An arginine on a β-strand of the KaiC domain of KaiC3, a circadian clock protein from Synechocystis sp., sets a positive charge among the leucines of the site addressed here. Against this surface sits a 66-residue minibinder.

Target sequence: IRITSGSEELDRMCGSGFFRDSIILVSGATGTGKTLMVTEFMDGGVANGERCLVFAFEESREQLIRNATGWGVDFKQMEKEGKLKVVCRYPETTNLENHLIMMKDIIQEFKPNRVAVDSLSALERVSTLKSFREFIIGLTSFIKQQEIGGLFTSTTPNLLGGASITDAHISTITDSIILLRYVEMYGEMRRGITVLKMRGSMHDKDIREFSIDHQGMHIGKPFRNVTGILAGT

Starting binder sequence: AVELDREEFKRFKSQFSEKDVLSAEKFDDELAVYQFALPQPDGPPRYYFLTVDGDDYTAQRLEPAQ

Computed backbone of the complex, before any changes:
Amino acid sequence: IRITSGSEELDRMCGSGFFRDSIILVSGATGTGKTLMVTEFMDGGVANGERCLVFAFEESREQLIRNATGWGVDFKQMEKEGKLKVVCRYPETTNLENHLIMMKDIIQEFKPNRVAVDSLSALERVSTLKSFREFIIGLTSFIKQQEIGGLFTSTTPNLLGGASITDAHISTITDSIILLRYVEMYGEMRRGITVLKMRGSMHDKDIREFSIDHQGMHIGKPFRNVTGILAGT
Amino acid sequence: AVELDREEFKRFKSQFSEKDVLSAEKFDDELAVYQFALPQPDGPPRYYFLTVDGDDYTAQRLEPAQ
Repeated sequence: IRITSGSEELDRMCGSGFFRDSIILVSGATGTGKTLMVTEFMDGGVANGERCLVFAFEESREQLIRNATGWGVDFKQMEKEGKLKVVCRYPETTNLENHLIMMKDIIQEFKPNRVAVDSLSALERVSTLKSFREFIIGLTSFIKQQEIGGLFTSTTPNLLGGASITDAHISTITDSIILLRYVEMYGEMRRGITVLKMRGSMHDKDIREFSIDHQGMHIGKPFRNVTGILAGT
Repeated sequence: AVELDREEFKRFKSQFSEKDVLSAEKFDDELAVYQFALPQPDGPPRYYFLTVDGDDYTAQRLEPAQ
């Protein structure tokens, strides 16, 4: 069974949305649109009669609601109707084990169909690699056991500085990976989106340009793809 | 985007040196993405995006639509 990402264009890139019980990783640098994707995932769920839960570790409750409103999504009304729950916490207030206990308790009480975490990177910054890995395994196992769709955001790893960023192995436990990134060409930086991984489905292999406005994310055509990749060697 | 087999991937990758790499992002032991800027004698660089997923290789030459 497939569920919408909240974006018709992204759904088509994934073959017809996400699998219902999947763990989705959205990876990208600051400012590329990760929180917008969380917002659209929540909105798509609520629009389909689902109960949606977001754990926010980066932004205040007011800022998250304001951002959603700026993209045309009324989180405040969704909460009033009992369809959405927004939980904002500062990562530094306790250890990851206690965060996980709190998150599991809230999930069991609210009984969501979708859970988002924005962001895993915020939790990673205040933890050891071992505790972060254990947190991720514990959370994903719990979510899958409950048949919940999970969408997690994280900062894109970067190897050019000589360090491996993803020793926590988050990607190996995920079913789908969406990459948001800036694409450099001809003195310009443009926003690009691609589906890196989609277990159990074919997916669009192109990196496509996208834009963000008052109506959310708009995924366009692939950056131009020429047949001469091998011929031009 | 163009899917490459192993021999095509080797040939594709052989045209780049380390200083042609604009970015490299590794997600696990089998999944990584790269962007390259290949200098040209008489013009701007050619830009490429490469995804490596185990033995699956996908390349795309990047150009603006306009």

All structures and outcomes here come from computing and evaluating models of the interface, and none is measured. The arginine is Arg181. Residue numbers above 66 always belong to the target, and lower ones belong to the binder unless marked otherwise. Each trial mutates the incumbent, the best design so far, and is compared with it.

Trial 1 makes mutant E25Q, and predicted binding is preserved. Glu25, on the binder's second strand, forms a salt bridge with Arg181. Neutral glutamine gives that up, stays against Thr156 and meets Leu159 and Ser164. New backbone hydrogen bonds to this stretch of the target may offset the lost charge pair. The starting design remains the incumbent.

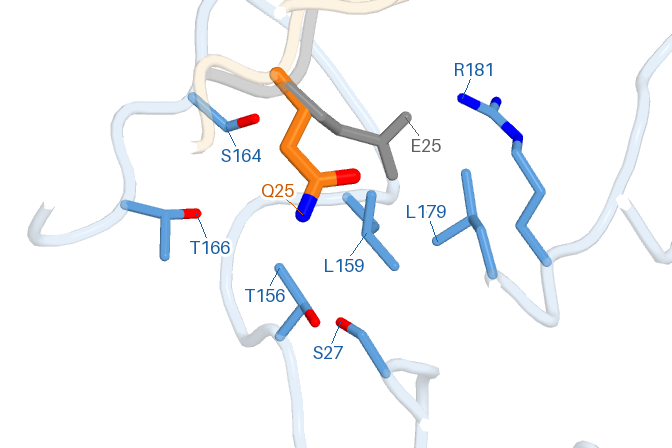
E25Q with target Thr156, Leu159, Ser164 and Arg181, showing the old side chain in gray, the new in orange and target residues in blue. Here and below, any dashes link polar atoms that lie close in one sampled model; the description keeps to bonds found in a majority of the models.

In trial 2, the D28M/L31D/V33Y/Q35K variant's affinity is estimated to be far lower than the incumbent's. Before mutation, Asp28 hydrogen-bonds to Ser171, Leu31 grazes Ile177 and Leu196, Val33 rests on Leu179 and Leu196, and Gln35 bonds to the Glu184 backbone. The variant cannot be placed reliably, so its contacts are unknown. A charge and a bulky ring beside hydrophobic residues are plausible liabilities, but no single mutation can be blamed. All are discarded.

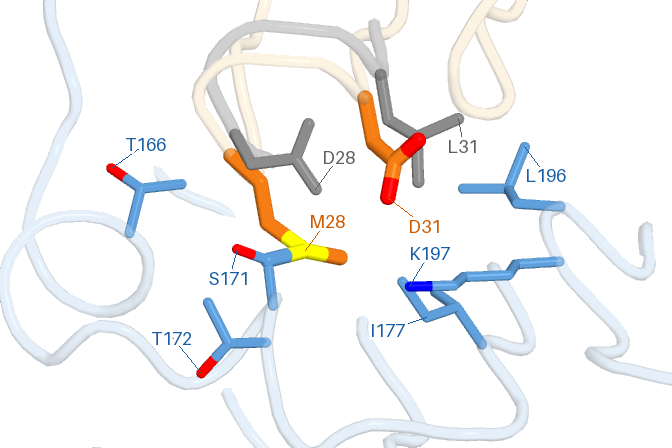
D28M and L31D with target Ser171, Thr172, Ile177 and Leu196.

For Q15R, in trial 3, the modelled strength of binding persists. Gln15, on the binder's helix, only brushes Ile229, whereas the longer arginine hydrogen-bonds to that residue's backbone and lies against Gly232. Val2 meanwhile loses touch with Ile229, so the exchange may simply balance. Gln15 stays.

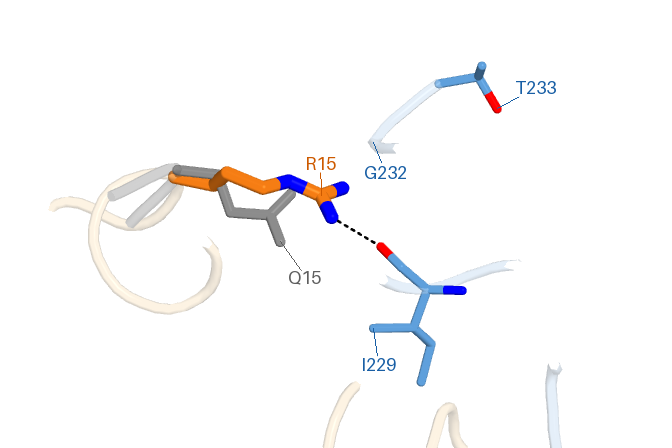
Q15R with target Ile229, Gly232 and Thr233.

The computed outcome for K26I/F49R in trial 4 is a wash. Position 26, on the second strand, trades Leu159 and Thr166 for a backbone hydrogen bond with Asn158. On the fourth strand, Phe49 lies against Arg181, Thr194 and Ile207. Arginine there leaves the like-charged Arg181 but hydrogen-bonds to Thr194 and the Lys205 backbone. The binder also shifts, loosening Ala1, and neither mutation is kept.

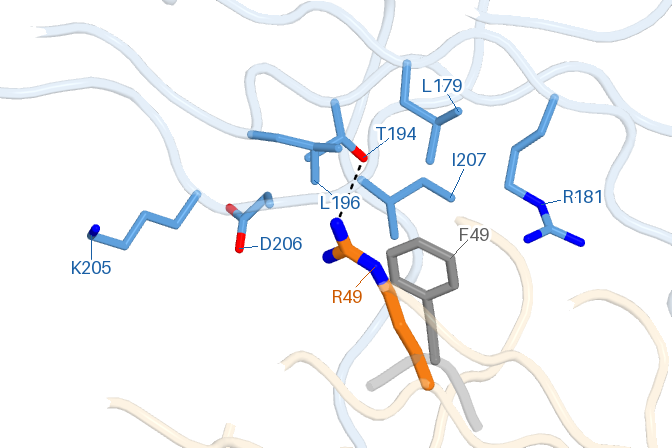
F49R with target Arg181, Thr194, Lys205 and Ile207.

Trial 5 tests E25D/A65P. The predicted outcome is a gain of affinity. The shorter aspartate gives up Thr156 but retains Pro157 and the Arg181 salt bridge. Ala65, in the C-terminal loop, has no steady partner, while proline settles against Glu209, Lys221, Pro222 and Phe223. Its rigid ring could both supply packing and steady the tail, although the trial does not separate the two mutations. This variant becomes the incumbent.

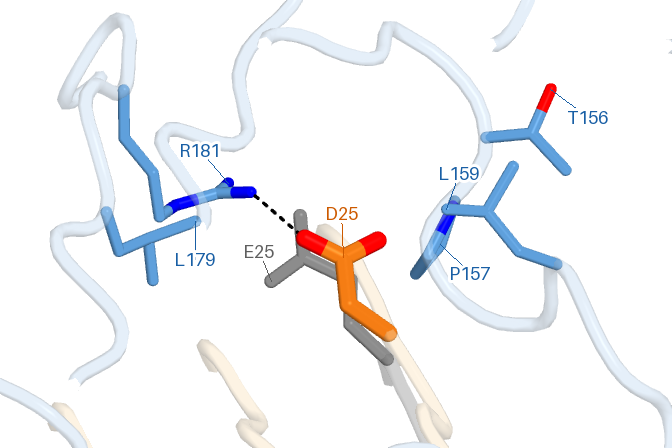
E25D with target Thr156, Pro157 and Arg181.

Trial 6 makes mutant K10E, and computed binding is maintained. Neither lysine nor glutamate at this helix position holds a target contact, which probably explains why reversing the charge matters so little. The incumbent stands.

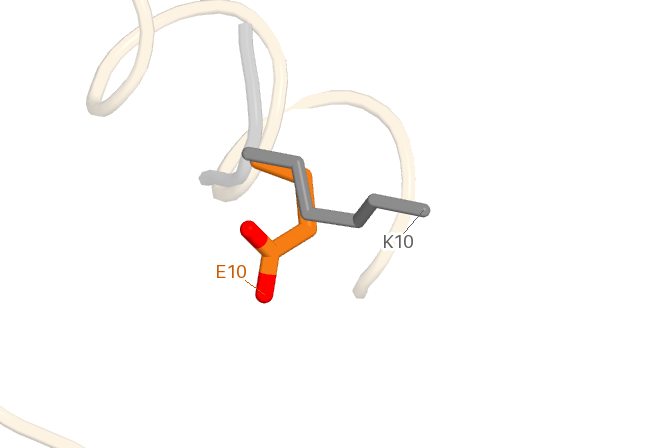
K10E, with no target residue near enough to draw.

In trial 7, the affinity of E3D/S23A/F36I/D53L is estimated to exceed the incumbent's. All four positions lie on strands. Glu3 hardly reaches Lys205, but Asp3 forms a salt bridge with it, a reminder that geometry can matter more than length. Ala23 loses the serine's hydrogen bond to Arg181, position 36 has no steady contact before or after, and Leu53 skims Leu196 much as aspartate does. The new charge pair and a nonpolar neighbor for Leu196 may both help, but the credit belongs to the set, which is carried forward.

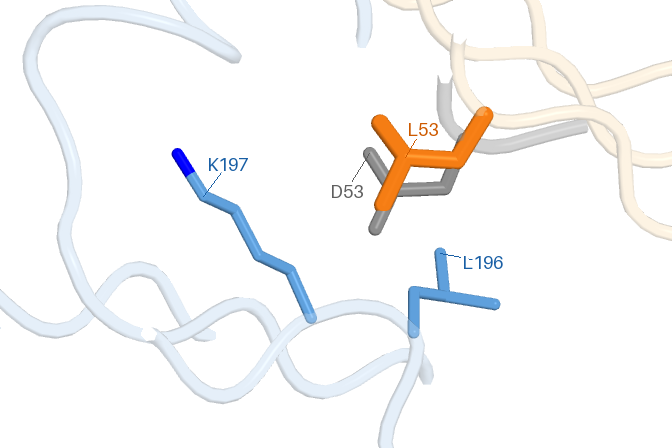
D53L with target Leu196 and Lys197.

For Q15T/P44M/R46T/E63W, in trial 8, predicted binding holds level. The short threonines lose the light touch of Gln15 on Ile229 and the hydrogen bond of Arg46 to the Thr233 backbone. In the binder's loops, Met44 keeps Tyr186 and adds Leu230, while Trp63 leaves Arg224 to spread over Tyr186, Ile229, Leu230 and Ala231. The added hydrophobic packing perhaps only repays what is lost, and the set is dropped.

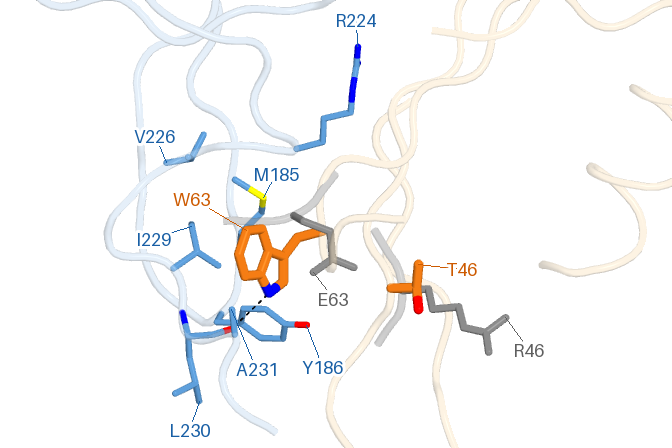
E63W and R46T with target Tyr186, Arg224, Ile229 and Leu230.

Set against the incumbent, the modelled outcome for F27H/P44G in trial 9 is a loss. Phe27, on the second strand, nestles among the target's Leu25, Ser27, Pro157, Ile170, Ile177 and Leu196. Histidine hydrogen-bonds to target Ser27 but loses the leucines and isoleucines, suggesting that a smaller, polar ring suits this greasy patch poorly. Gly44 also surrenders most of the proline's contact with Tyr186, so either mutation may contribute. Neither is retained.

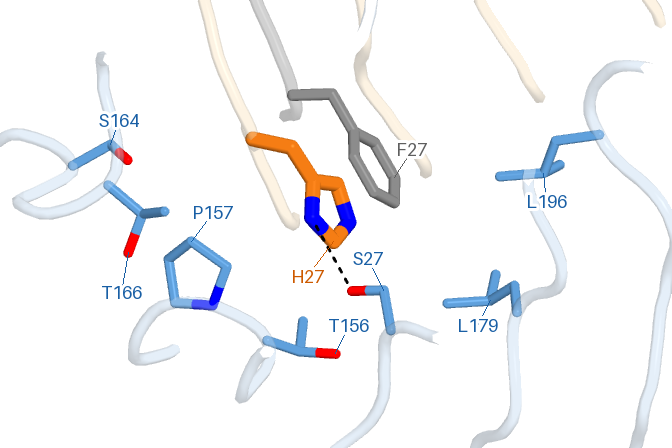
F27H with target Ser27, Thr156, Pro157 and Leu196.

Trial 10 tests E63I, and the prediction is essentially no change in affinity. Glu63 lies against Arg224 and pairs with its backbone, while isoleucine lies against Val226 and pairs with the Phe223 backbone. Main-chain hydrogen bonds need no particular side chain, which may explain the tolerance. Glu63 stays.

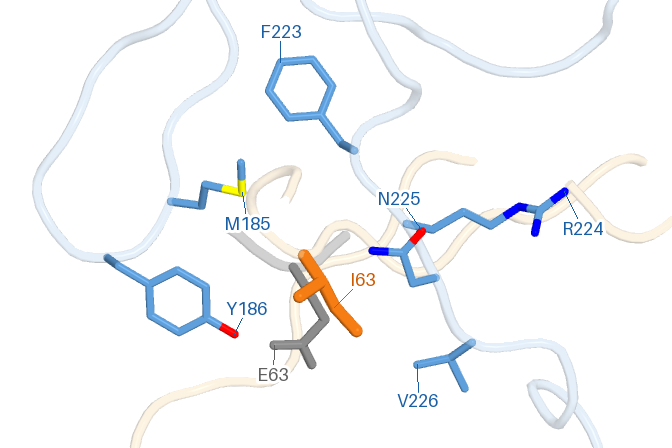
E63I with target Phe223, Arg224 and Val226.

Trial 11 makes mutant F49E/E63Y, and expected binding is preserved. Of the phenylalanine's partners, Glu49 keeps only Ile207, and it forms no salt bridge with Arg181. Tyr63 rests on Arg224 and Asn225, with its backbone bond moved to Phe223. Ala1 lets go of the target as Asp29 gains Ser164, another apparently even trade. The incumbent is unchanged.

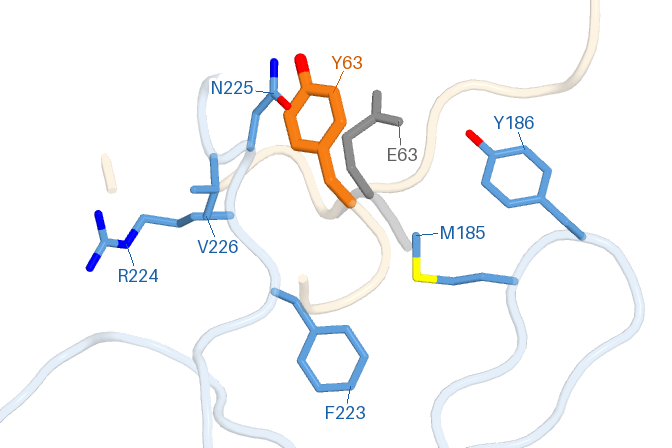
E63Y with target Phe223, Arg224 and Asn225.

For K19R, in trial 12, the computed strength of binding grows slightly. This loop position has no steady target contact with either side chain. Elsewhere Pro64 regains Met185 and Pro65 regains Glu209, while Thr58 loses Lys205, but the contacts offer no direct explanation. Arg19 joins the incumbent.

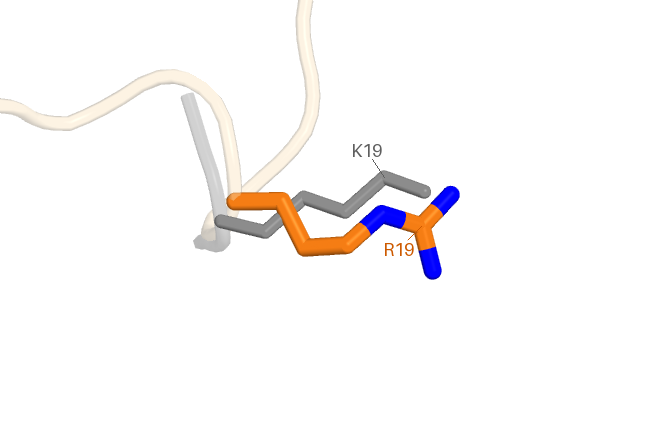
K19R, with no target residue close enough to show.

In trial 13, the V33A variant's affinity is estimated to be close to the incumbent's. Valine on the third strand sits against Leu179 and Leu196, which alanine scarcely reaches. Nearby Leu31 moves from Leu196 to Ile177. The valine's packing seems dispensable, but trimming it brings no advantage, and Val33 stays.

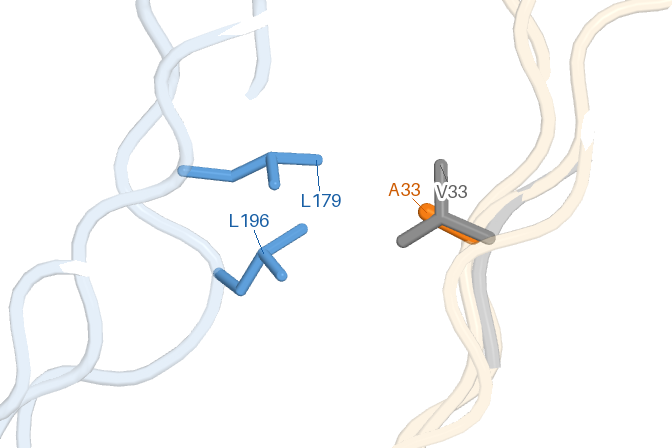
V33A with target Leu179 and Leu196.

The predicted outcome for D29Y in trial 14 is a large loss. Aspartate and tyrosine at this loop position both touch His169, so the local contact does not explain it. Farther along the binder, Leu22 loses Glu184, and Asp25 loses Pro157 and Leu179. The bulky ring may disturb the loop and the seating of the adjoining strand. The mutation is rejected.

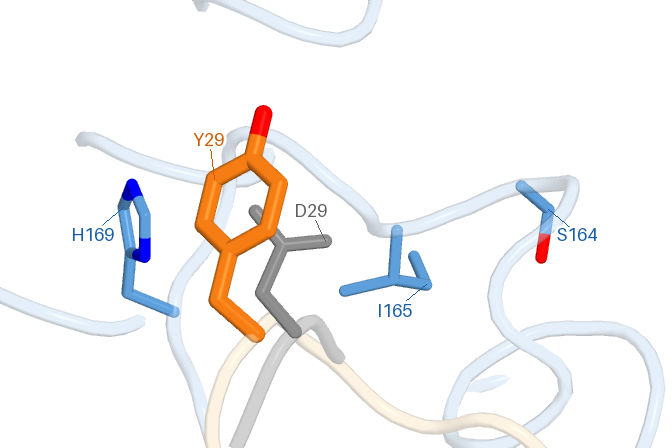
D29Y with target Ser164, Ile165 and His169.

Trial 15 tests Q35E, with no appreciable change in affinity predicted. Gln35, on the third strand, hydrogen-bonds to Arg181 and the Glu184 backbone. Glutamate keeps the backbone bond and makes a salt bridge with the arginine. It also lies against the negatively charged Glu184, which may cancel the benefit. Gln35 is kept.

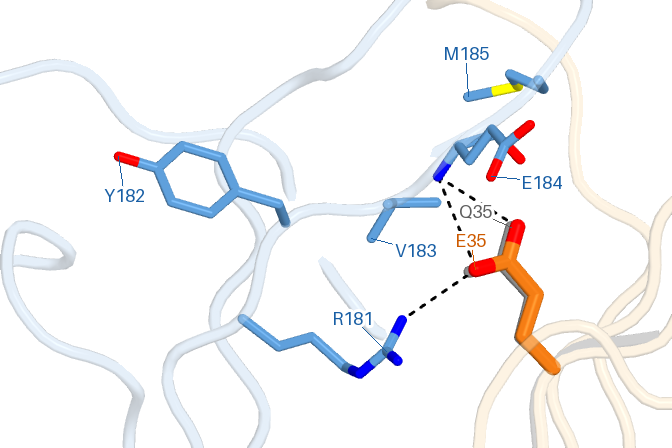
Q35E with target Arg181, Val183 and Glu184.

Trial 16 makes mutant R11T/Q60I, and modelled binding is maintained. Helix position 11 has no steady partner either way. On the fifth strand, Gln60 hydrogen-bonds to the backbones of Ile207 and Arg224. Isoleucine cannot do that with its side chain, but it rests against Asp206, Arg224 and Ile229. The binder's N-terminal segment also exchanges Lys205 for Ala231. These contacts seem to compensate, and the incumbent stands.

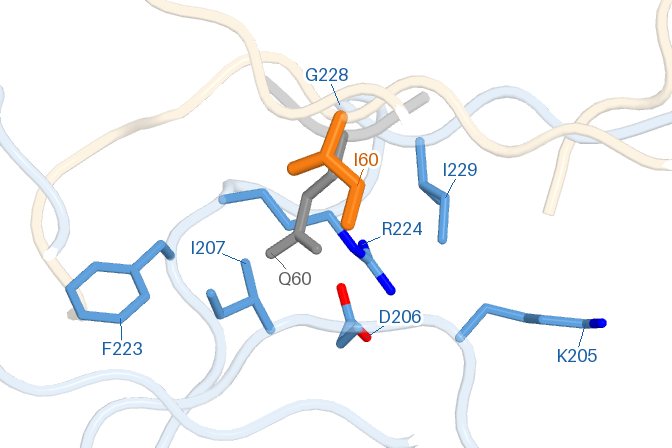
Q60I with target Asp206, Ile207, Arg224 and Ile229.

The overall best design is the one from trial 12. It carries E3D/K19R/S23A/E25D/F36I/D53L/A65P, has a confidently modelled interface and is predicted to bind far better than the start.

Final binder sequence: AVDLDREEFKRFKSQFSERDVLAADKFDDELAVYQIALPQPDGPPRYYFLTVLGDDYTAQRLEPPQ

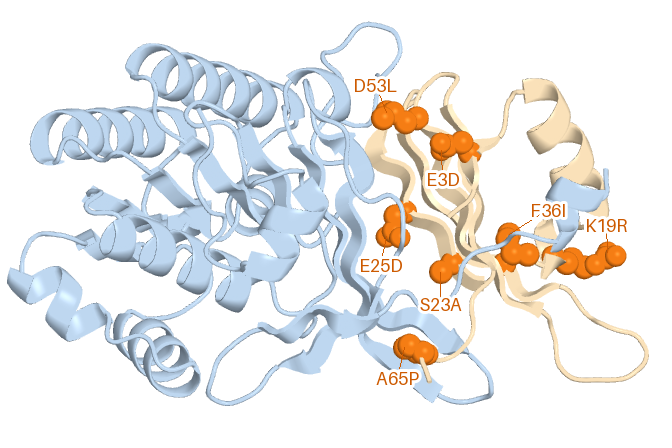
The final complex, with the target in pale blue, the binder in pale orange and side chains that differ from the start as orange spheres.

The predictions favor a binder that combines hydrophobic packing with well-placed polar partners. The best design puts a nonpolar ring, Phe27, among the target's leucines and isoleucines, and Pro44, Tyr47 and Pro64 against Tyr186. Its short acids, Asp25 and Asp3, pair with Arg181 and Lys205, and Pro65 lies against Phe223, although those three residues arrive in combinations and their separate worth is unknown. Either glutamine or glutamate at position 35 suits Arg181, and Arg19 gives a slight, unexplained edge. Positions 49 and 63 accept varied chemistry in the variants tried, without any predicted gain.

The clearest thing to avoid is tyrosine in place of the small, acidic Asp29. The predictions also disfavor histidine at 27 together with glycine at 44, and the joint replacement of Asp28, Leu31, Val33 and Gln35 that brings charge and bulk toward the target's hydrophobic strands.